The target is a metalloregulator ArsR/SmtB family transcription factor from Lacrimispora.

Target sequence: MIKQNVMKAIADDNRLKIIEMLLRQKLCVRALSKRLGISEPATSQHIKVLKEADLLIGKKIKHHIHYEVNRELLHELAQFIENLALTDRTINTENSDSTCQNKGSCKCGCQSTNETEVE

Starting minibinder sequence: MDDEFDLNNPEDLRALFAAAYLIAILRPGDKRAREIFREIARRAAEKGALSESMERRADRFLRS

Structure prediction before any mutation:
């Protein structure tokens, strides 16, 4: 089960950009700051939030800390999103035209969503 | 329950947008991840949950 603190940590424009950049390569605060166009202290604060959510791993190299993304956590997040899509039929709309899905209760095991669209 | 995400809640949609986006860029060849992101981004935009920067990011990614 993914924790809400992870989801809240990534729901910021700058923090989302930080993770996006770190998926491509390891970067230090200074490099991130330059690419974001914000100050190093502001960048460090965003990194602190991401580290507290376990999204980043920092390694000290010489006089700098280089950051990388915790990919194991991202794999857990992928499972969560795929499961959400399976539960919400409106997200998963590109199924075959068989009678077992989409328009509601064709599929055995469906619980409370007995929507048959009749028109 | 407060544990589940609500697809009608703008705050939850923003968080789901971010998660789905990260998964889509983590798995660039995964068409299903891209489709899930597209639908979540569409809903989040309809509910006014996305910043202008996030909307531009989604448009740029989905055009590529």
């Amino acid at each position: 089960m993914i924790k809400q603190n992870v989801m809240k940590a990534i729901a910021d424009d700058n923090r989302l950009k930080i993770i996006e950049m770190l998926l491509r390569q390891k970067l230090c605060v200074r490099a991130l700051s330059k690419r974001l166009g914000i100050s190093e202290p502001a960048t460090s604060q965003h990194i602190k939030v991401l580290k507290e959510a376990d999204l980043l791993i920092g390694k000290k190299i010489k006089h700098h800390i280089h950051y990388e993304v915790n990919r194991e956590l991202l794999h857990e997040l992928a499972q969560f999103i795929e499961n959400l899509a399976l539960t919400d039929r409106t997200i998963n709309t590109e199924n075959s035209d068989s009678t077992c899905q989409n328009k509601g209760s064709c599929k055995c095991g469906c619980q409370s969503t007995n929507e048959t669209e009749v028109e | 329950m407060d544990d589940e995400f609500d697809l009608n809640n703008p705050e939850d949609l923003r968080a789901l947008f971010a998660a789905a986006y990260l998964i889509a860029i983590l798995r660039p060849g995964d068409k299903r991840a891209r489709e899930i992101f597209r639908e979540i981004a569409r809903r989040a935009a309809e509910k006014g949950a996305l910043s202008e920067s996030m909307e531009r990011r989604a448009d740029r990614f989905l055009r590529s």

All structures and effects on binding here are computed, and none has been tested experimentally.

The first step is p.Ile23Val + p.Ile25Val + p.Glu39Arg, and the binder is predicted to be about on par with the starting design, which remains our baseline. Val23 keeps isoleucine's contacts with target Leu77 and Ala78, whereas Val25 only grazes target Glu20 and Leu23. Arg39 settles against target Ile91, perhaps offsetting that small loss.

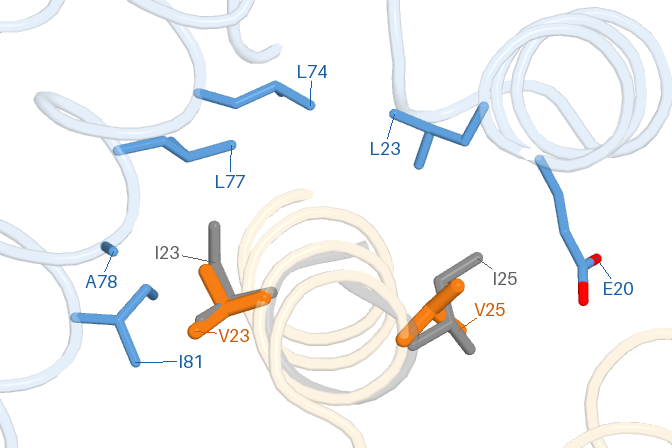
Binder p.Ile23Val + p.Ile25Val near target Glu20, Leu23, Leu77 and Ala78, with old side chains gray, new ones orange and target residues blue. Dashes in these pictures mark polar contacts in a single prediction; the description keeps to bonds found in a majority of the models.

What p.Leu7Lys + p.Tyr21Gln produces is far weaker predicted binding. In the baseline, Leu7 rests against target Asp88, while Tyr21 lies on target Leu16 and hydrogen-bonds to target Glu20. The variant cannot be placed reliably, so there are no new contacts to read. Losing the aromatic ring is a plausible cause, though Lys7 may share the blame.

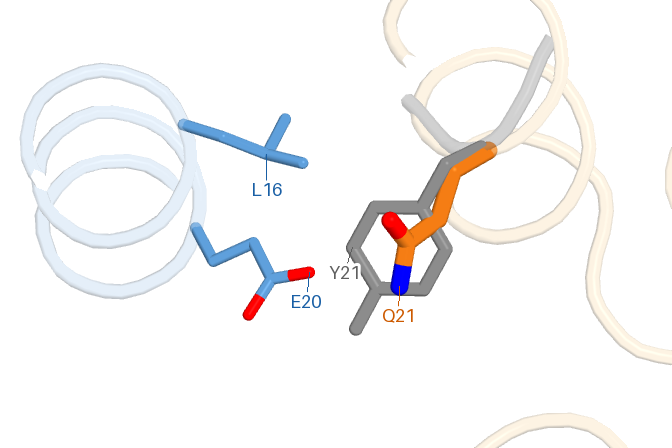
Binder p.Tyr21Gln with target Leu16 and Glu20.

In the p.Phe5Tyr + p.Leu7Phe variant, modeled recognition of the target is essentially intact. Tyr5 sits against target Met7 and Phe80 as phenylalanine does, and Phe7 reaches target Ile91 as well as Asp88. This binder loop seems to accept the extra bulk without profiting from it, and neither mutation is kept.

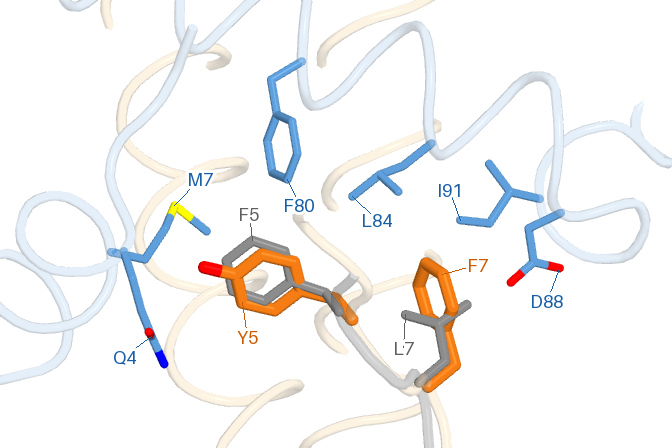
Binder p.Phe5Tyr + p.Leu7Phe near target Met7, Phe80, Asp88 and Ile91.

Our model estimates that p.Leu26Glu + p.Arg57Met boosts binding, and this becomes the baseline. Glu26, at the end of the binder's first helix, retains leucine's contact with target Leu74 and adds a salt bridge to target Arg71. In the third helix, Met57 lies against target Leu16 and Lys17 as arginine does, but puts no positive charge beside that lysine. Both mutations plausibly improve the charge match, and I cannot separate their contributions.

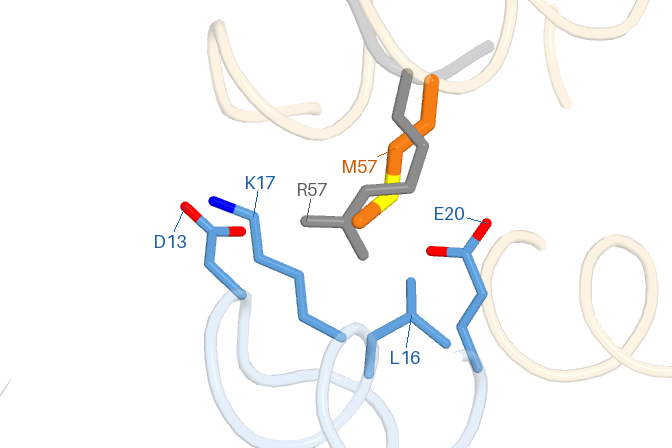
Binder p.Arg57Met with target Asp13, Leu16, Lys17 and Glu20.

The computed affinity of p.Leu16Thr + p.Ala18Lys, set against this baseline, comes out far behind. Binder Leu16 contacts target Phe80 and Leu84, which the shorter, more polar threonine exchanges for Ile81. Ala18 fits against target Ile10 and Leu16; lysine gives up Ile10, though it bonds to the backbone of target Ala11 and pairs with target Asp13. Apparently these polar links cannot replace close hydrophobic packing along the first helix.

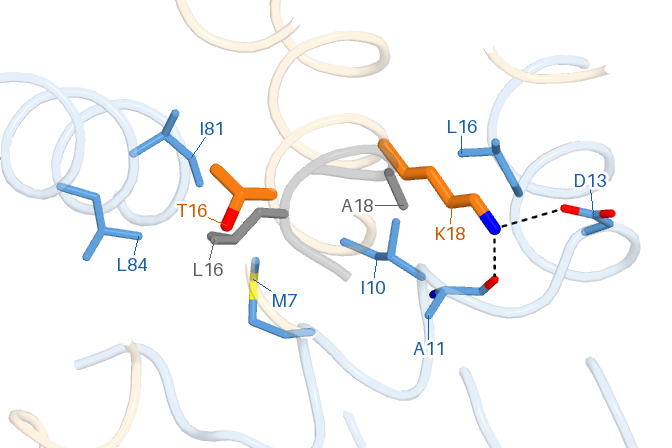
Binder p.Leu16Thr + p.Ala18Lys among target Ile10, Ala11, Asp13, Leu16, Ile81 and Leu84.

With p.Phe5Leu + p.Leu22Trp, the binder is expected to be far looser than the baseline. Leu5 holds target Phe80 but loses Gln4 and Met7. Leu22 nestles among target Ile10, Leu16 and Ile19, whereas tryptophan leaves the first two and extends to target Leu23, Leu55, Val69, Leu74 and Leu77. Contacts shift elsewhere too, suggesting that the large ring disturbs how the helix sits, however many neighbors it gains.

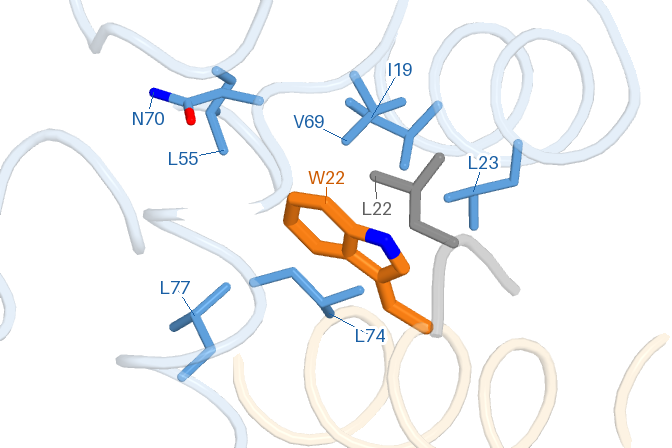
Binder p.Leu22Trp among target Ile19, Leu23, Leu55, Val69, Leu74 and Leu77.

What p.Glu4His + p.Ile25Val yields in the model is practically unaltered binding. The backbone hydrogen bond from binder Glu4 to target Gln4 gives way to a glancing contact, and Val25 again draws back from target Glu20 and Leu23. Neither interaction appears decisive, and the baseline stands.

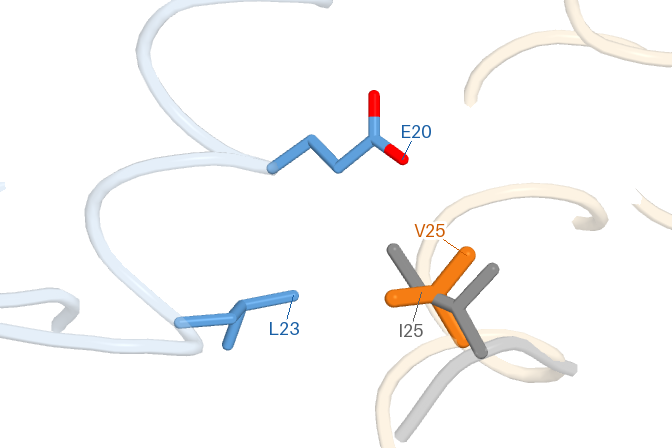
Binder p.Ile25Val beside target Glu20 and Leu23.

In the p.Tyr21Phe + p.Ile25Val variant, predicted recognition is much the same as in the baseline. Phe21 loses the hydrogen bond to target Glu20 but still lies against that residue and target Leu16, while Val25 keeps target Leu23. I infer that the ring at position 21 matters more than its hydroxyl.

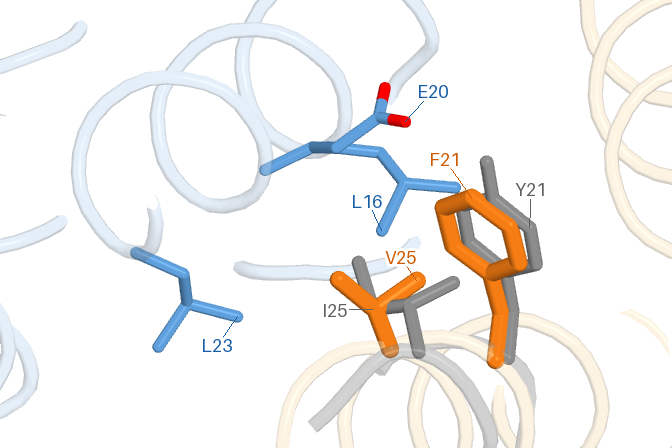
Binder p.Tyr21Phe + p.Ile25Val with target Leu16, Glu20 and Leu23.

Our model estimates that p.Leu22Phe + p.Arg32Ile greatly diminishes binding. Arg32, in the second helix, only brushes target Glu82 and Leu86, and isoleucine makes no lasting contact. Phe22, like tryptophan, keeps target Ile19 but abandons Ile10 and Leu16, here for Leu23 and Leu74. The repeated pattern suggests that an aromatic ring fits this spot poorly, although neither substitution is tested alone.

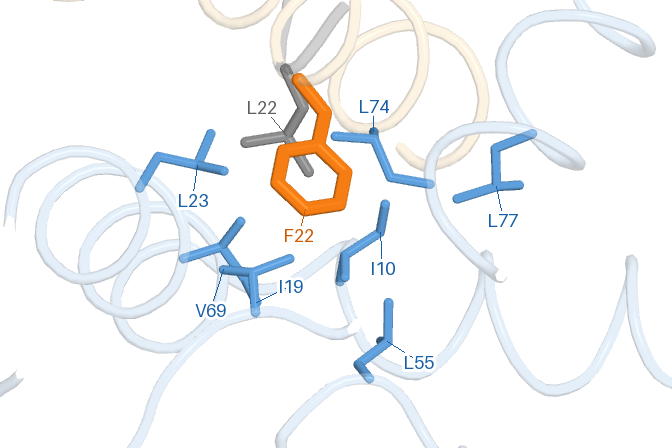
Binder p.Leu22Phe among target Ile10, Ile19, Leu23 and Leu74.

The predicted affinity of p.Ala20Ser + p.Glu39Arg comes out roughly even with the baseline, so neither is retained. Binder position 20 hardly reaches target Ile81 with either side chain. Arg39 trades glutamate's contact with target Ile91 for a salt bridge to target Glu94, while binder Arg43 loses its hydrogen bond to target Thr90. Gains and losses may simply cancel.

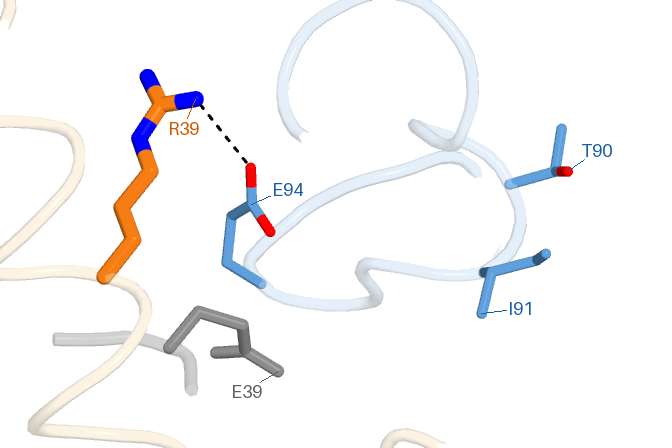
Binder p.Glu39Arg near target Thr90, Ile91 and Glu94.

With p.Asp3Leu + p.Ala15Gln, the binder is predicted to be tighter, and both mutations join the baseline. Asp3, in the binder's opening loop, only skims target Gln4, whereas leucine rests on both Ile2 and Gln4. In the first helix, Ala15 contacts target Met7, and the longer glutamine also spans Lys8 and Ala11. Either or both may help by covering more of the target's N-terminal region.

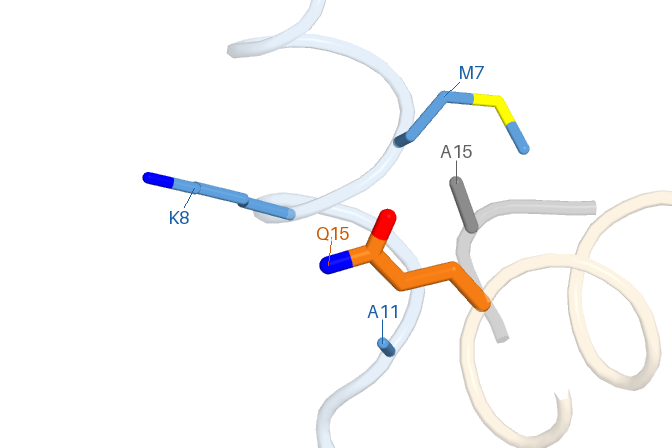
Binder p.Ala15Gln with target Met7, Lys8 and Ala11.

What p.Met1His + p.Ile23Ser + p.Arg27Ile produces is little change in computed binding, and the baseline stays. His1 lets go of target Met1, Ser23 keeps target Ala78 but loses Leu74 and Leu77, and Ile27 forfeits the salt bridge to target Glu82. Binder Glu26 also swaps its bridge to target Arg71 for a hydrogen bond to His75. New contacts, from binder Ala20 to target Ile81 and binder Leu22 to target Leu74, may compensate.

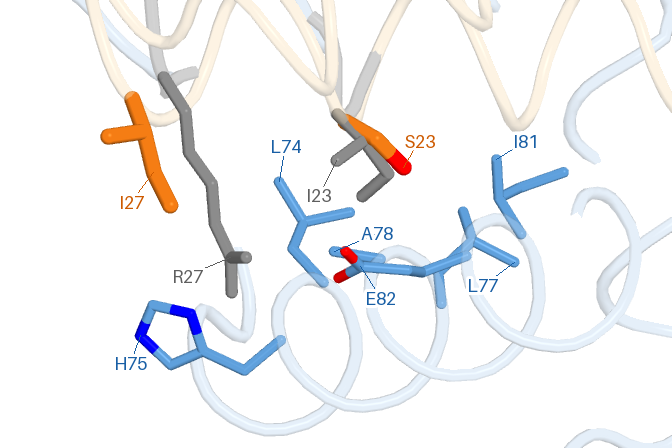
Binder p.Ile23Ser + p.Arg27Ile near target Leu74, Leu77, Ala78 and Glu82.

In the p.Met1Ser + p.Glu39Arg + p.Ala45Val variant, modeled recognition is better, and all three are carried forward. Arg39 keeps the contact with target Ile91 and adds a hydrogen bond to the backbone of target Asn92. Ser1 loses touch with target Met1, and position 45 has no stable target contact before or after. Since Arg39 also appears in two steps that change little, the contacts do not fully explain this gain.

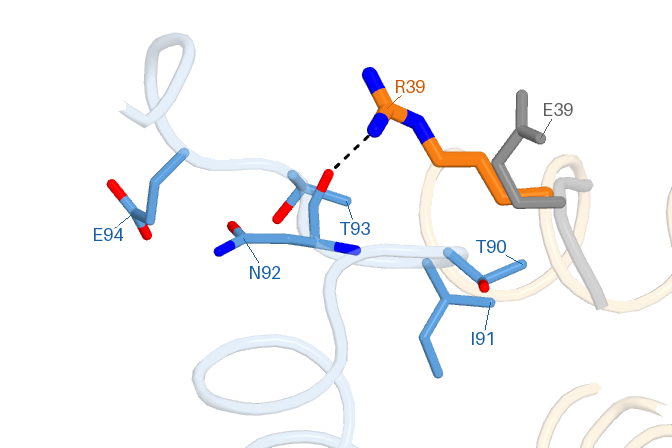
Binder p.Glu39Arg alongside target Thr90, Ile91, Asn92, Thr93 and Glu94.

Our model estimates that p.Phe5Tyr + p.Tyr21Phe leaves binding about where it is. Binder position 5 still meets target Met7 and Phe80, and position 21 still meets target Leu16 and Glu20, minus the hydrogen bond. At both sites the ring seems to do the work, with the hydroxyl optional.

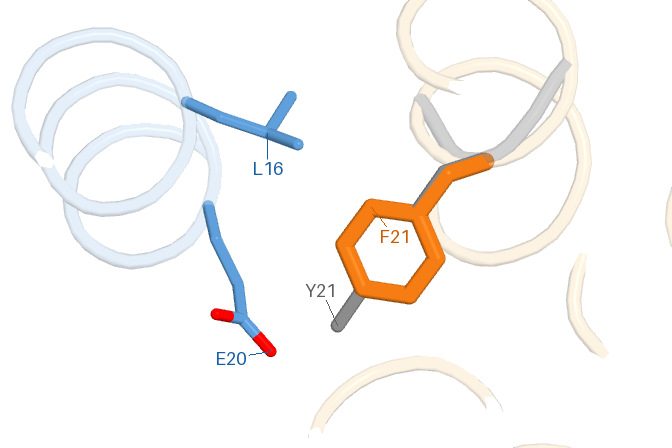
Binder p.Tyr21Phe by target Leu16 and Glu20, with the old binder laid onto the new pose.

The computed affinity of p.Ala20Ile + p.Tyr21Lys + p.Ser51Arg falls far behind the baseline. No dependable arrangement of the complex emerges, so any explanation is tentative. Lys21 removes the ring that covers target Leu16, Ile20 adds bulk near target Ile81, and Arg51 replaces a serine hydrogen-bonded to target Asp13. The parallel with Gln21 makes the missing ring my main suspect.

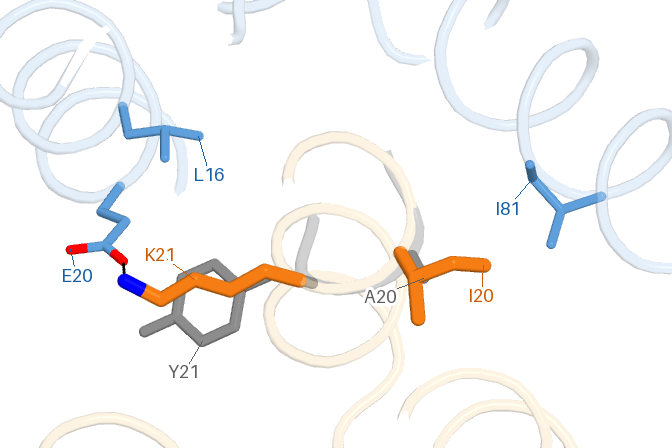
Binder p.Ala20Ile + p.Tyr21Lys with target Leu16, Glu20 and Ile81.

With p.Tyr21Phe + p.Ile25Val, now made on the current baseline, predicted binding is again on par. Phe21 preserves the packing against target Leu16 and Glu20 without the hydrogen bond, and Val25 holds target Leu23 while releasing Glu20. Both trims appear tolerable, but neither is adopted.

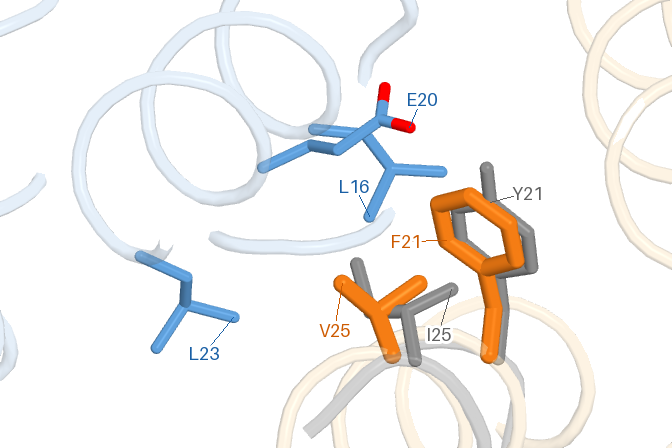
Binder p.Tyr21Phe + p.Ile25Val beside target Leu16, Glu20 and Leu23.

What p.Phe5Tyr + p.Met57Ile gives is essentially unaltered binding in the model. Tyr5 again keeps target Met7 and Phe80. Met57 lies against target Leu16 and Lys17, whereas isoleucine makes only faint contact with Leu16. If position 57 contributes to the earlier gain, removing arginine may therefore matter more than methionine's particular fit.

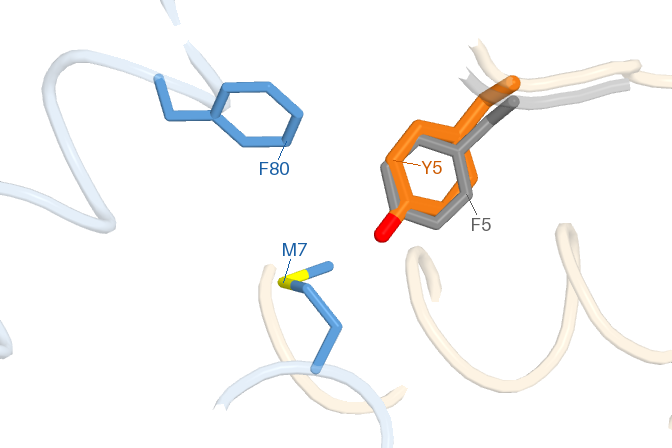
Binder p.Phe5Tyr with target Met7 and Phe80.

In the p.Arg14Ala + p.Ile25Phe + p.Ser51Asp variant, predicted recognition is poorer. Binder position 14 scarcely meets target Ala11 either way, and Phe25 adds target Arg24 to isoleucine's contacts with Glu20 and Leu23. Asp51, in the loop before the third helix, replaces a hydrogen bond to target Asp13 with a nearby negative charge. Repulsion is the simplest reading, though the other mutations may contribute.

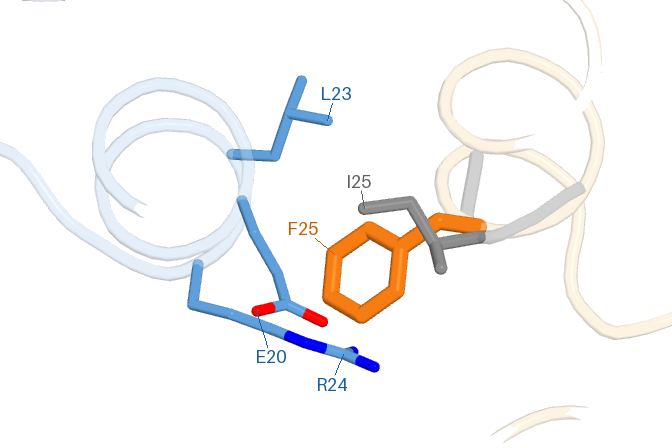
Binder p.Ile25Phe near target Glu20, Leu23 and Arg24.

Our model estimates that p.Arg32Tyr + p.Met54Arg diminishes binding. Tyr32 makes fuller contact with target Glu82 than arginine does. Met54 rests on target Ala11 and Asp12, whereas Arg54 bonds to the Ala11 backbone and forms a salt bridge with target Asp13. Meanwhile binder Gln15, Ser53 and Met57 lose contact with target Ala11, Asp13 and Lys17, respectively, so the new bonds may come at the expense of neighboring packing.

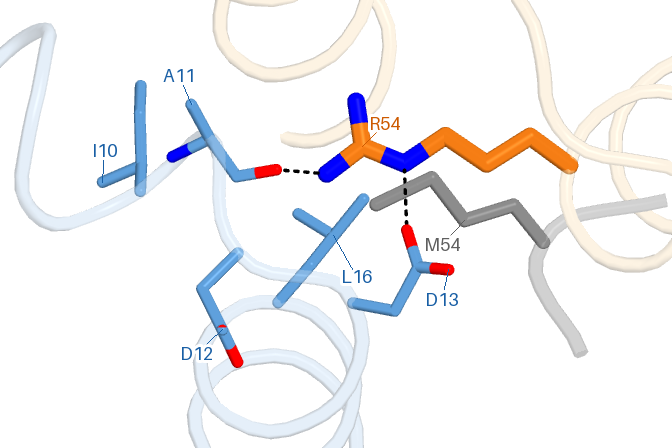
Binder p.Met54Arg among target Ile10, Ala11, Asp12, Asp13 and Leu16.

The best design overall carries p.Met1Ser + p.Asp3Leu + p.Ala15Gln + p.Leu26Glu + p.Glu39Arg + p.Ala45Val + p.Arg57Met. It is predicted to bind far better than the start, with a confidently modeled interface.

Final sequence: SDLEFDLNNPEDLRQLFAAAYLIAIERPGDKRAREIFRRIARRAVEKGALSESMERMADRFLRS

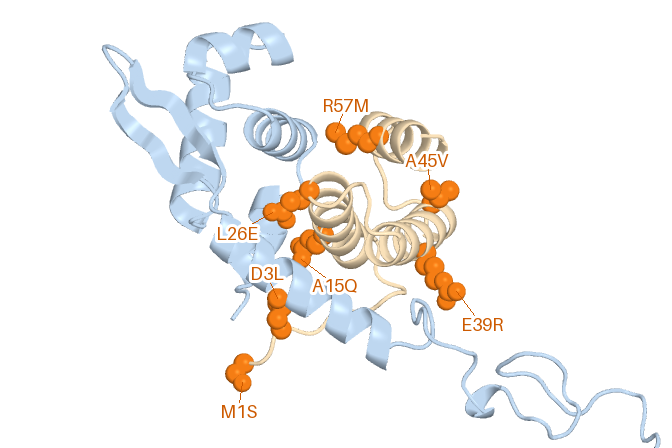
The whole final complex, with the target pale blue, the binder pale orange and side chains that differ from the start as orange spheres.

For this target, the predictions favor a first helix that fits closely against the hydrophobic surface formed by target Met7, Ile10, Leu16, Ile19, Leu77, Ile81 and Leu84. On the binder, that means leucine at 16 and 22, small residues like Ala18 and Ala19, and an aromatic ring at 21, supported by another at loop position 5. Tyrosine or phenylalanine serves at either ring site, and positions 23 and 25 tolerate smaller side chains.

Around that core, the favored binder has Leu3 and Gln15 covering the target's N-terminal region, Glu26 near target Arg71, Arg39 by target Ile91 and Asn92, and an uncharged residue at 57 near target Lys17. These arrive in groups, so their individual worth is uncertain.

The predictions argue against aromatic bulk at binder position 22, glutamine or lysine at 21, threonine at 16 together with lysine at 18, an acid at 51 and arginine at 54, again on evidence from combined mutations. Added salt bridges or contacts appear worthwhile only when the existing packing survives.